Designing a minibinder against shikimate kinase

The target was shikimate kinase from an unclassified Oribacterium: MDRQHLFLIGFMGVGKSTVARVLCERLGLPLIETDARIEAAQGMTITELFRRSGEACFRDLETALLQDLSREAPAVVSCGGGIVLRPGNVRRMKESGSILLLTASPEHILRRVSGNTTRPILNGNMNLDHIRALMERRMPAYLAAADLRISTDGKPVAEIVSEILSALSPL

The starting binder was: SPPMSKEELFDRLGEVVAALRASSDPEERQRYAAEAGRLIYQLDAHFTFEEIQMNGMVYFGVDEEEIASFFDAFRASEQ

Co-folded model of the target and the binder:
Amino acid sequence: MDRQHLFLIGFMGVGKSTVARVLCERLGLPLIETDARIEAAQGMTITELFRRSGEACFRDLETALLQDLSREAPAVVSCGGGIVLRPGNVRRMKESGSILLLTASPEHILRRVSGNTTRPILNGNMNLDHIRALMERRMPAYLAAADLRISTDGKPVAEIVSEILSALSPL
Amino acid sequence: SPPMSKEELFDRLGEVVAALRASSDPEERQRYAAEAGRLIYQLDAHFTFEEIQMNGMVYFGVDEEEIASFFDAFRASEQ
């Protein structure tokens, strides 16, 4: 039986990192956050990488990370939102693991962002249509990549994790 | 002068993105795009890249491709 990574993908604000941490505890697996892993290896933030070297350089680093992961022990991998936009990345991920898409309605994304006290409080209107439009543009790539899809709408993290574990064939 | 707060940076970014979208003048658009990139770079002191993308999306409808273009303009302005 092949040992495999579990890759979490999804639109920003669905709670990938929170779900990933609890899932790691339940599965006894290490956590890899792709953005953090790249920042550590480069010694700079992704924002700095964009400033110095541009988006293409960052996307190449994402691809290189996935190549490295194919040689590493199984982990829960919380993926940056754009990693699936390269079809080659999706192929690499499927060769070394399973892809889990976490979904949420635009309304639940907005609620999560509005409830985060570490984010700026802006006087402008939060725009549900902005979320909907960007989600619609990204969702085809997510749906094409996913092996498994779990909705996070209206669910505490423990329930989401229980659903994920049930949907995976218990090892 | 003191550094802008995270709230001031986001407020200013919103103004700049709105001005960019309202402009049809290529030179003016380039200046606003570079300013947006400069503001986003300053937000790095306060937020992760994902958090910057999240707030840009929610409040301004800015996607990752636009952020990349703002940084391209910012780099060009520094030459």

All structures and outcomes here were computed, and none was measured experimentally.

Trial 1 introduced Tyr41Glu/Glu64Pro into the binder. Tyr41, in helix 2, hydrogen-bonded to target Glu48 and lay against Arg51, while Glu64, in helix 4, formed a salt bridge with target Arg59 near the like-charged Glu55. The pair was predicted to be neutral, so the starting design remained the current lead. Glu41 paired with target Arg51 and Pro64 met target Leu134, perhaps offsetting the lost bonds.

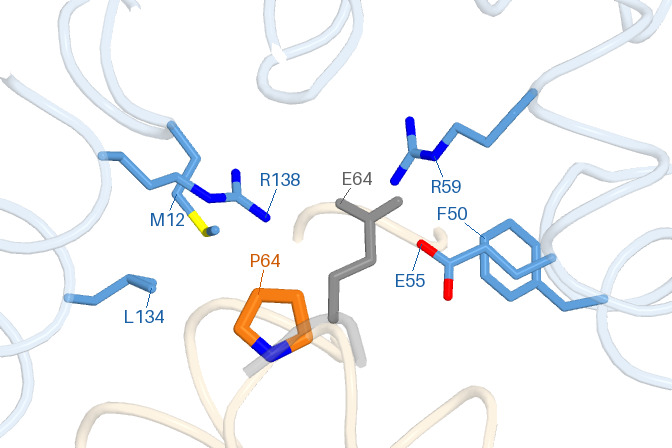
Glu64Pro near target Glu55, Arg59 and Leu134, with the old side chain gray, the new one orange and target residues blue. The close-ups each come from a single predicted structure, whose polar contacts are dashed; only those that persist from model to model count as bonds in the text.

Trial 2 tested Asp44Thr/Phe74Gln. Asp44, in helix 2, hydrogen-bonded to target Thr45 and Thr47, and Phe74, in helix 4, rested on target Arg51. The variant scored below the current lead. Thr44 made neither hydrogen bond, and Gln74 only grazed target Arg51, which also lost its salt bridge to binder Glu78. Either mutation could have been responsible.

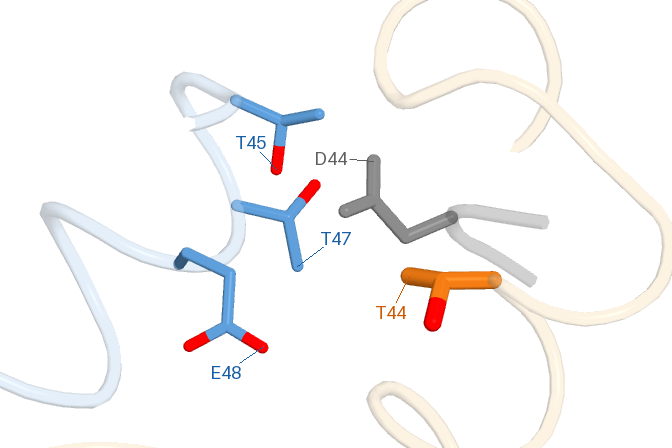
Asp44Thr beside target Thr45, Thr47 and Glu48.

Trial 3, Tyr41Phe/Phe74Ile, changed two binder rings lying against target Arg51. It came out behind in the prediction. Both replacements still touched that arginine, but phenylalanine has no hydroxyl, and the lost hydrogen bond to target Glu48 was one plausible cost.

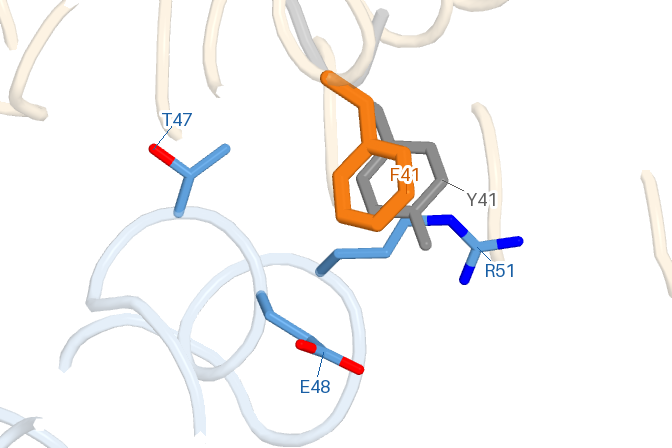
Tyr41Phe with target Thr47, Glu48 and Arg51.

Trial 4 made Leu9Ile/Asn55Gln, in helices 1 and 3, where neither residue had a persistent target contact. The variant was superior by the score and became the current lead. Ile9 still had no lasting partner, Gln55 brushed target Thr117, and binder Phe49 and Ile52 gained contact with target Thr47. Glutamine's longer reach or a subtle reseating of the binder may have helped, although neither mutation was tested alone.

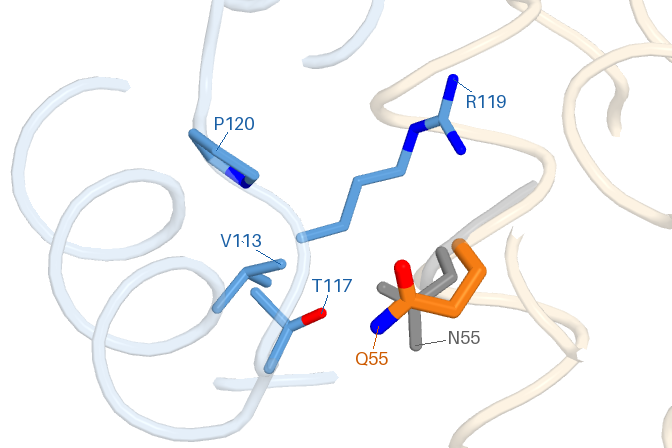
Asn55Gln near target Val113, Thr117 and Arg119.

Trial 5 applied Tyr59Met/Phe71Tyr to this new lead. Tyr59, in helix 3, lay against target Arg119 and Ile121 and hydrogen-bonded to the arginine's backbone; Phe71, in helix 4, contacted target Thr47, Phe50 and Arg51. The pair was predicted to be deleterious. Tyr71 kept the same partners, whereas Met59 merely skimmed target Asn127 and His130. Methionine probably could not replace tyrosine's combination of a flat ring and a hydrogen-bond donor.

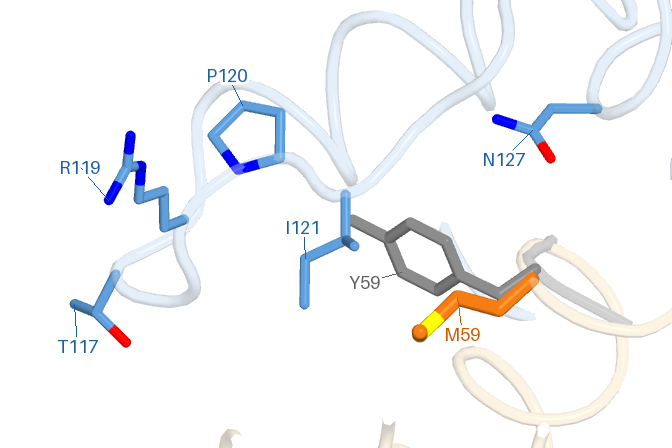
Tyr59Met among target Arg119, Ile121 and Asn127.

Trial 6 combined Glu64Ala/Phe71Tyr. In the current lead, Glu64 bridged to target Arg59 and Arg138, and Phe71 sat on target Thr47, Phe50 and Arg51. The variant scored far below that lead. Ala64 lost both salt bridges and Tyr71 lost contact with target Arg51, losses that may have compounded each other.

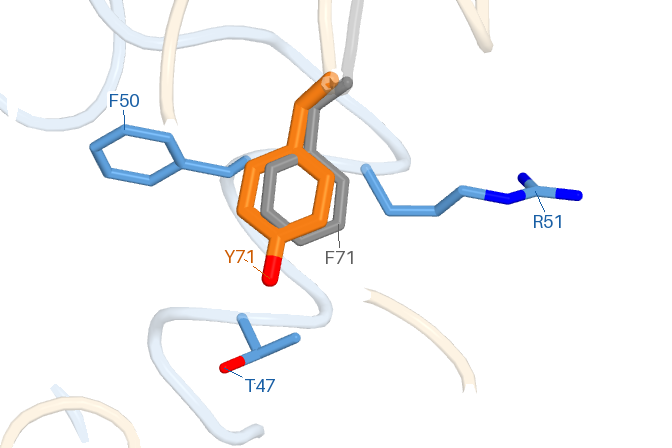
Phe71Tyr with target Thr47, Phe50 and Arg51.

Trial 7 introduced Met57Leu/Phe74Leu. Met57, in helix 3, nestled among target Phe11, Met12, Ile131 and Leu134, while Phe74 touched target Arg51. The variant was more likely to bind, by the model, and both mutations joined the current lead. Leu74 kept the arginine contact. Leu57 retained its hydrophobic neighbors and added packing and a backbone hydrogen bond to target His130. Branched, less flexible leucine may have fitted this patch better, but the gain belonged to the pair.

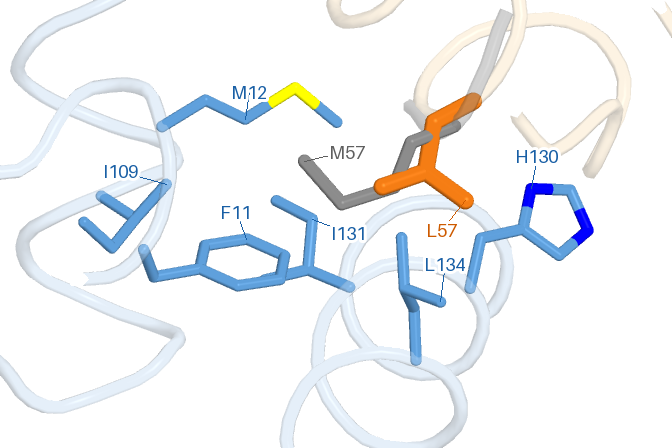
Met57Leu among target Phe11, Met12, His130, Ile131 and Leu134.

Trial 8 tested Phe10Leu/Glu64Pro. Phe10, in helix 1, touched target Thr118, and Glu64 paired with target Arg59. The variant scored about level with the current lead, which was kept. Leu10 had no stable contact and Pro64 again met target Leu134, suggesting that the ring at position 10 contributed little.

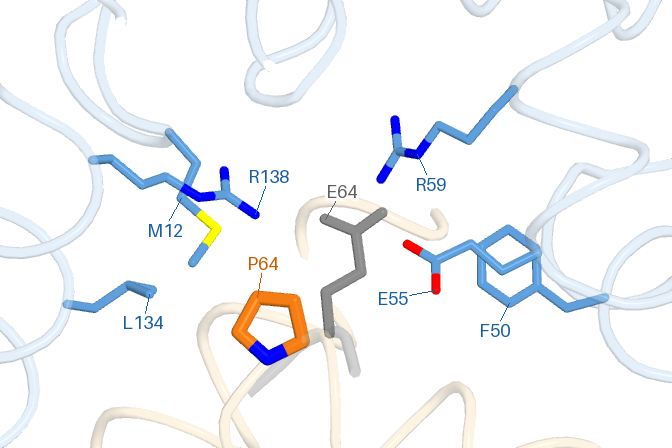
Glu64Pro beside target Glu55, Arg59 and Leu134.

Trial 9 made Glu64Tyr/Ala68Val in helix 4, where Glu64 bridged to target Arg59 and Ala68 sat against target Phe50 and Glu55. The result was inferior by the score. Although Tyr64 hydrogen-bonded to target Glu55 and Arg59, binder Leu57 lost target Met12 and binder Phe71 lost target Thr47. The added bulk may have shifted the binder.

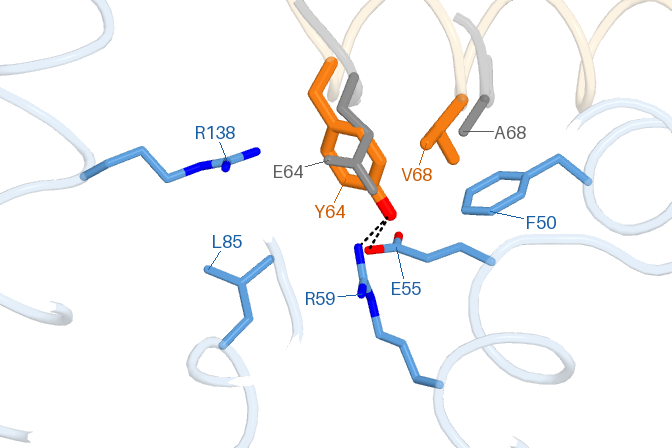
Glu64Tyr/Ala68Val with target Phe50, Glu55 and Arg59.

Trial 10, Glu7Asp/Glu64Pro, altered a helix 1 residue touching target Thr118, along with the partner of target Arg59. It was predicted to be neutral and was not carried forward. Asp7 formed a salt bridge with target Arg119, Pro64 contacted target Leu134, and binder Glu65 paired with target Arg137, apparently an even exchange.

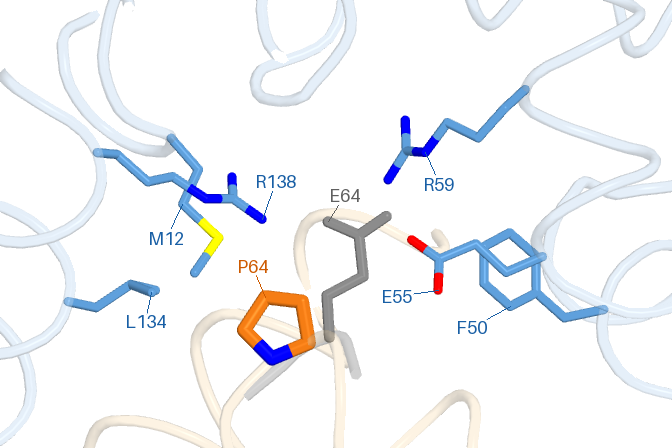
Glu64Pro near target Arg59, Leu134 and Arg138.

Trial 11 placed Arg75Lys/Glu78Lys in helix 4. Arg75 hydrogen-bonded to the backbone of target Phe50 and Arg51, and Glu78 paired with that arginine's charge. The variant was less likely to bind, by the model. Lys75 made only glancing contacts and Lys78 no lasting ones. Lysine lacks arginine's broad array of hydrogen-bond donors, and the charge reversal removed a salt bridge; both could have mattered.

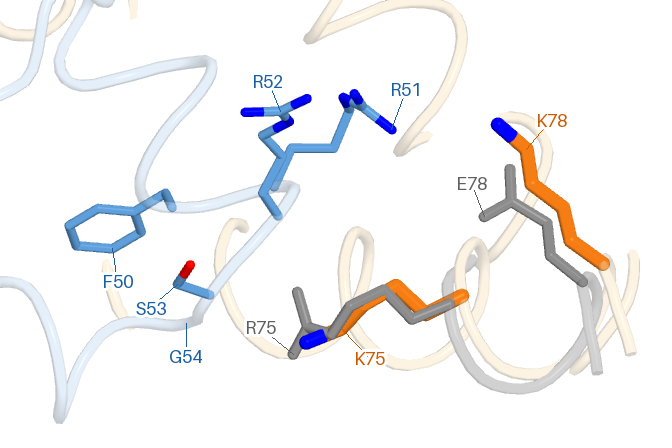
Arg75Lys/Glu78Lys beside target Phe50, Arg51 and Arg52.

Trial 12 tested Asp63Thr/Glu64Asp. Asp63, in the loop before helix 4, paired with target Arg137, and Glu64 with target Arg59. The prediction was essentially unchanged, and the current lead stood. Thr63 scarcely reached target Arg137, but binder Glu65 took over that salt bridge and Asp64 paired with target Arg138. These neighboring acids seemed able to stand in for one another.

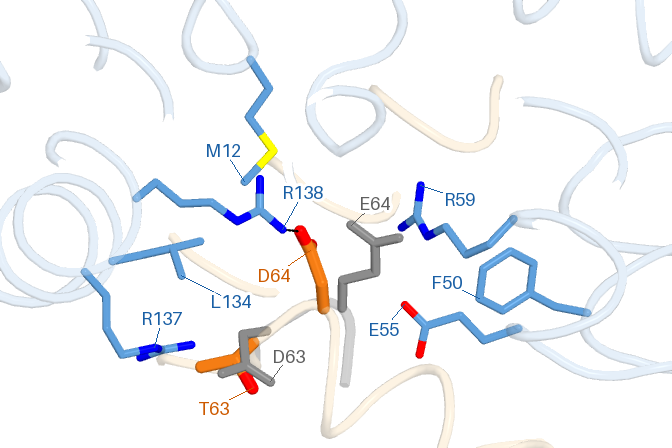
Asp63Thr/Glu64Asp with target Arg59, Arg137 and Arg138.

Trial 13 introduced Glu7Ile/Phe60Leu. Glu7 rested on target Thr118, and Phe60, in helix 3, lightly touched target His130. The variant came out far behind in the prediction. It could not be placed reliably on the target, and the modest original contacts did not explain so large a drop.

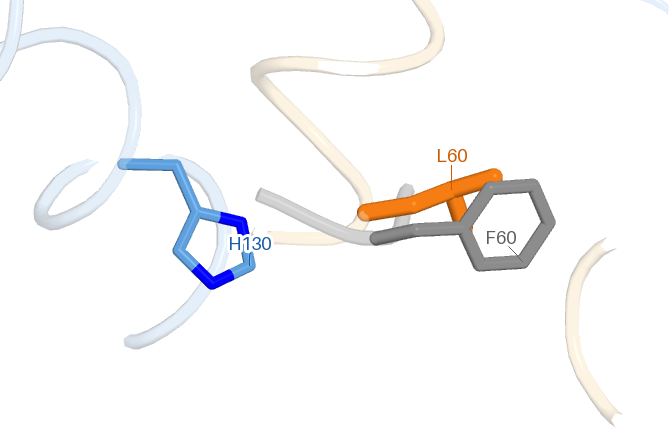
Phe60Leu near target His130, with the variant overlaid on the current lead's pose.

Trial 14 combined Met54Phe/Glu64Phe. Met54, in helix 3, contacted target Met12, Ile109 and Val113, while Glu64 bridged to target Arg59. The pair scored below the current lead. Phe54 kept the same neighbors and Phe64 lay against target Glu55 and Arg59, but the salt bridge was gone and binder Leu57 again lost target Met12. Crowding by the rings was a possible cause.

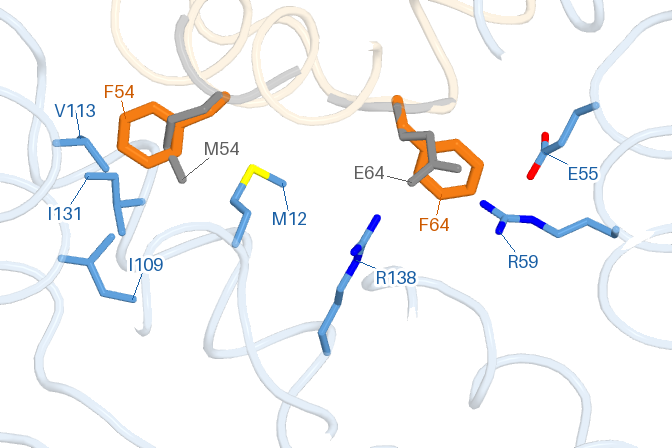
Met54Phe/Glu64Phe among target Met12, Glu55, Arg59, Ile109 and Val113.

Trial 15 made Glu7Asn/Gly61Val. Glu7 touched target Thr118, and Gly61, in the loop after helix 3, hydrogen-bonded through its backbone to target His130. The pair was predicted to be strongly deleterious. No trustworthy model of the complex emerged, so contacts offered no explanation. Glycine allows backbone angles that valine disfavors, and the loop may have needed them, though a role for position 7 could not be excluded.

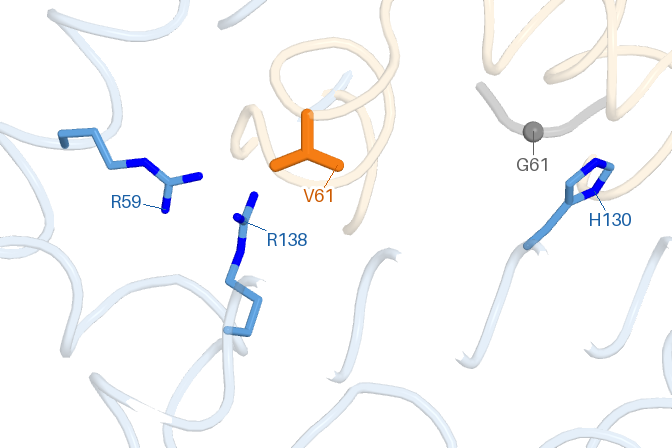
Gly61Val near target Arg59, His130 and Arg138, with the variant overlaid on the current lead's pose.

The best design overall came from trial 7, carried Leu9Ile/Asn55Gln/Met57Leu/Phe74Leu, and scored far above the start, with a confidently predicted interface: SPPMSKEEIFDRLGEVVAALRASSDPEERQRYAAEAGRLIYQLDAHFTFEEIQMQGLVYFGVDEEEIASFFDALRASEQ

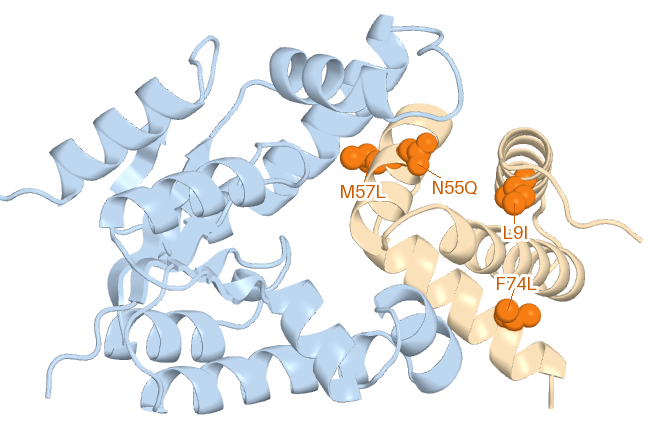
The final complex, with the target pale blue, the binder pale orange and the mutated side chains as orange spheres.

Against this target, the predictions favored a binder whose helix 3 offered aliphatic side chains, Met54, Leu57 and Val58, to the hydrophobic surface around target Met12, Ile109 and Ile131. Beside them, binder Gln55 and Tyr59 supplied hydrogen bonds to the target loop from Thr117 to Arg119. The target stretch from Thr45 to Arg52 was best served by the binder's hydrogen-bonding Tyr41, Asp44 and Arg75, nonpolar Phe49, Phe71 and Leu74, and acidic Glu78. Binder position 64 tolerated an acid or proline.

Because mutations came in pairs, the warnings remained tentative. The predictions favored avoiding the loss of hydrogen-bonding groups at binder positions 41, 44, 59 and 75, added bulk at 54, 64 and 68, and tyrosine at 71. They also favored leaving binder Phe60 and Gly61 intact beside target His130.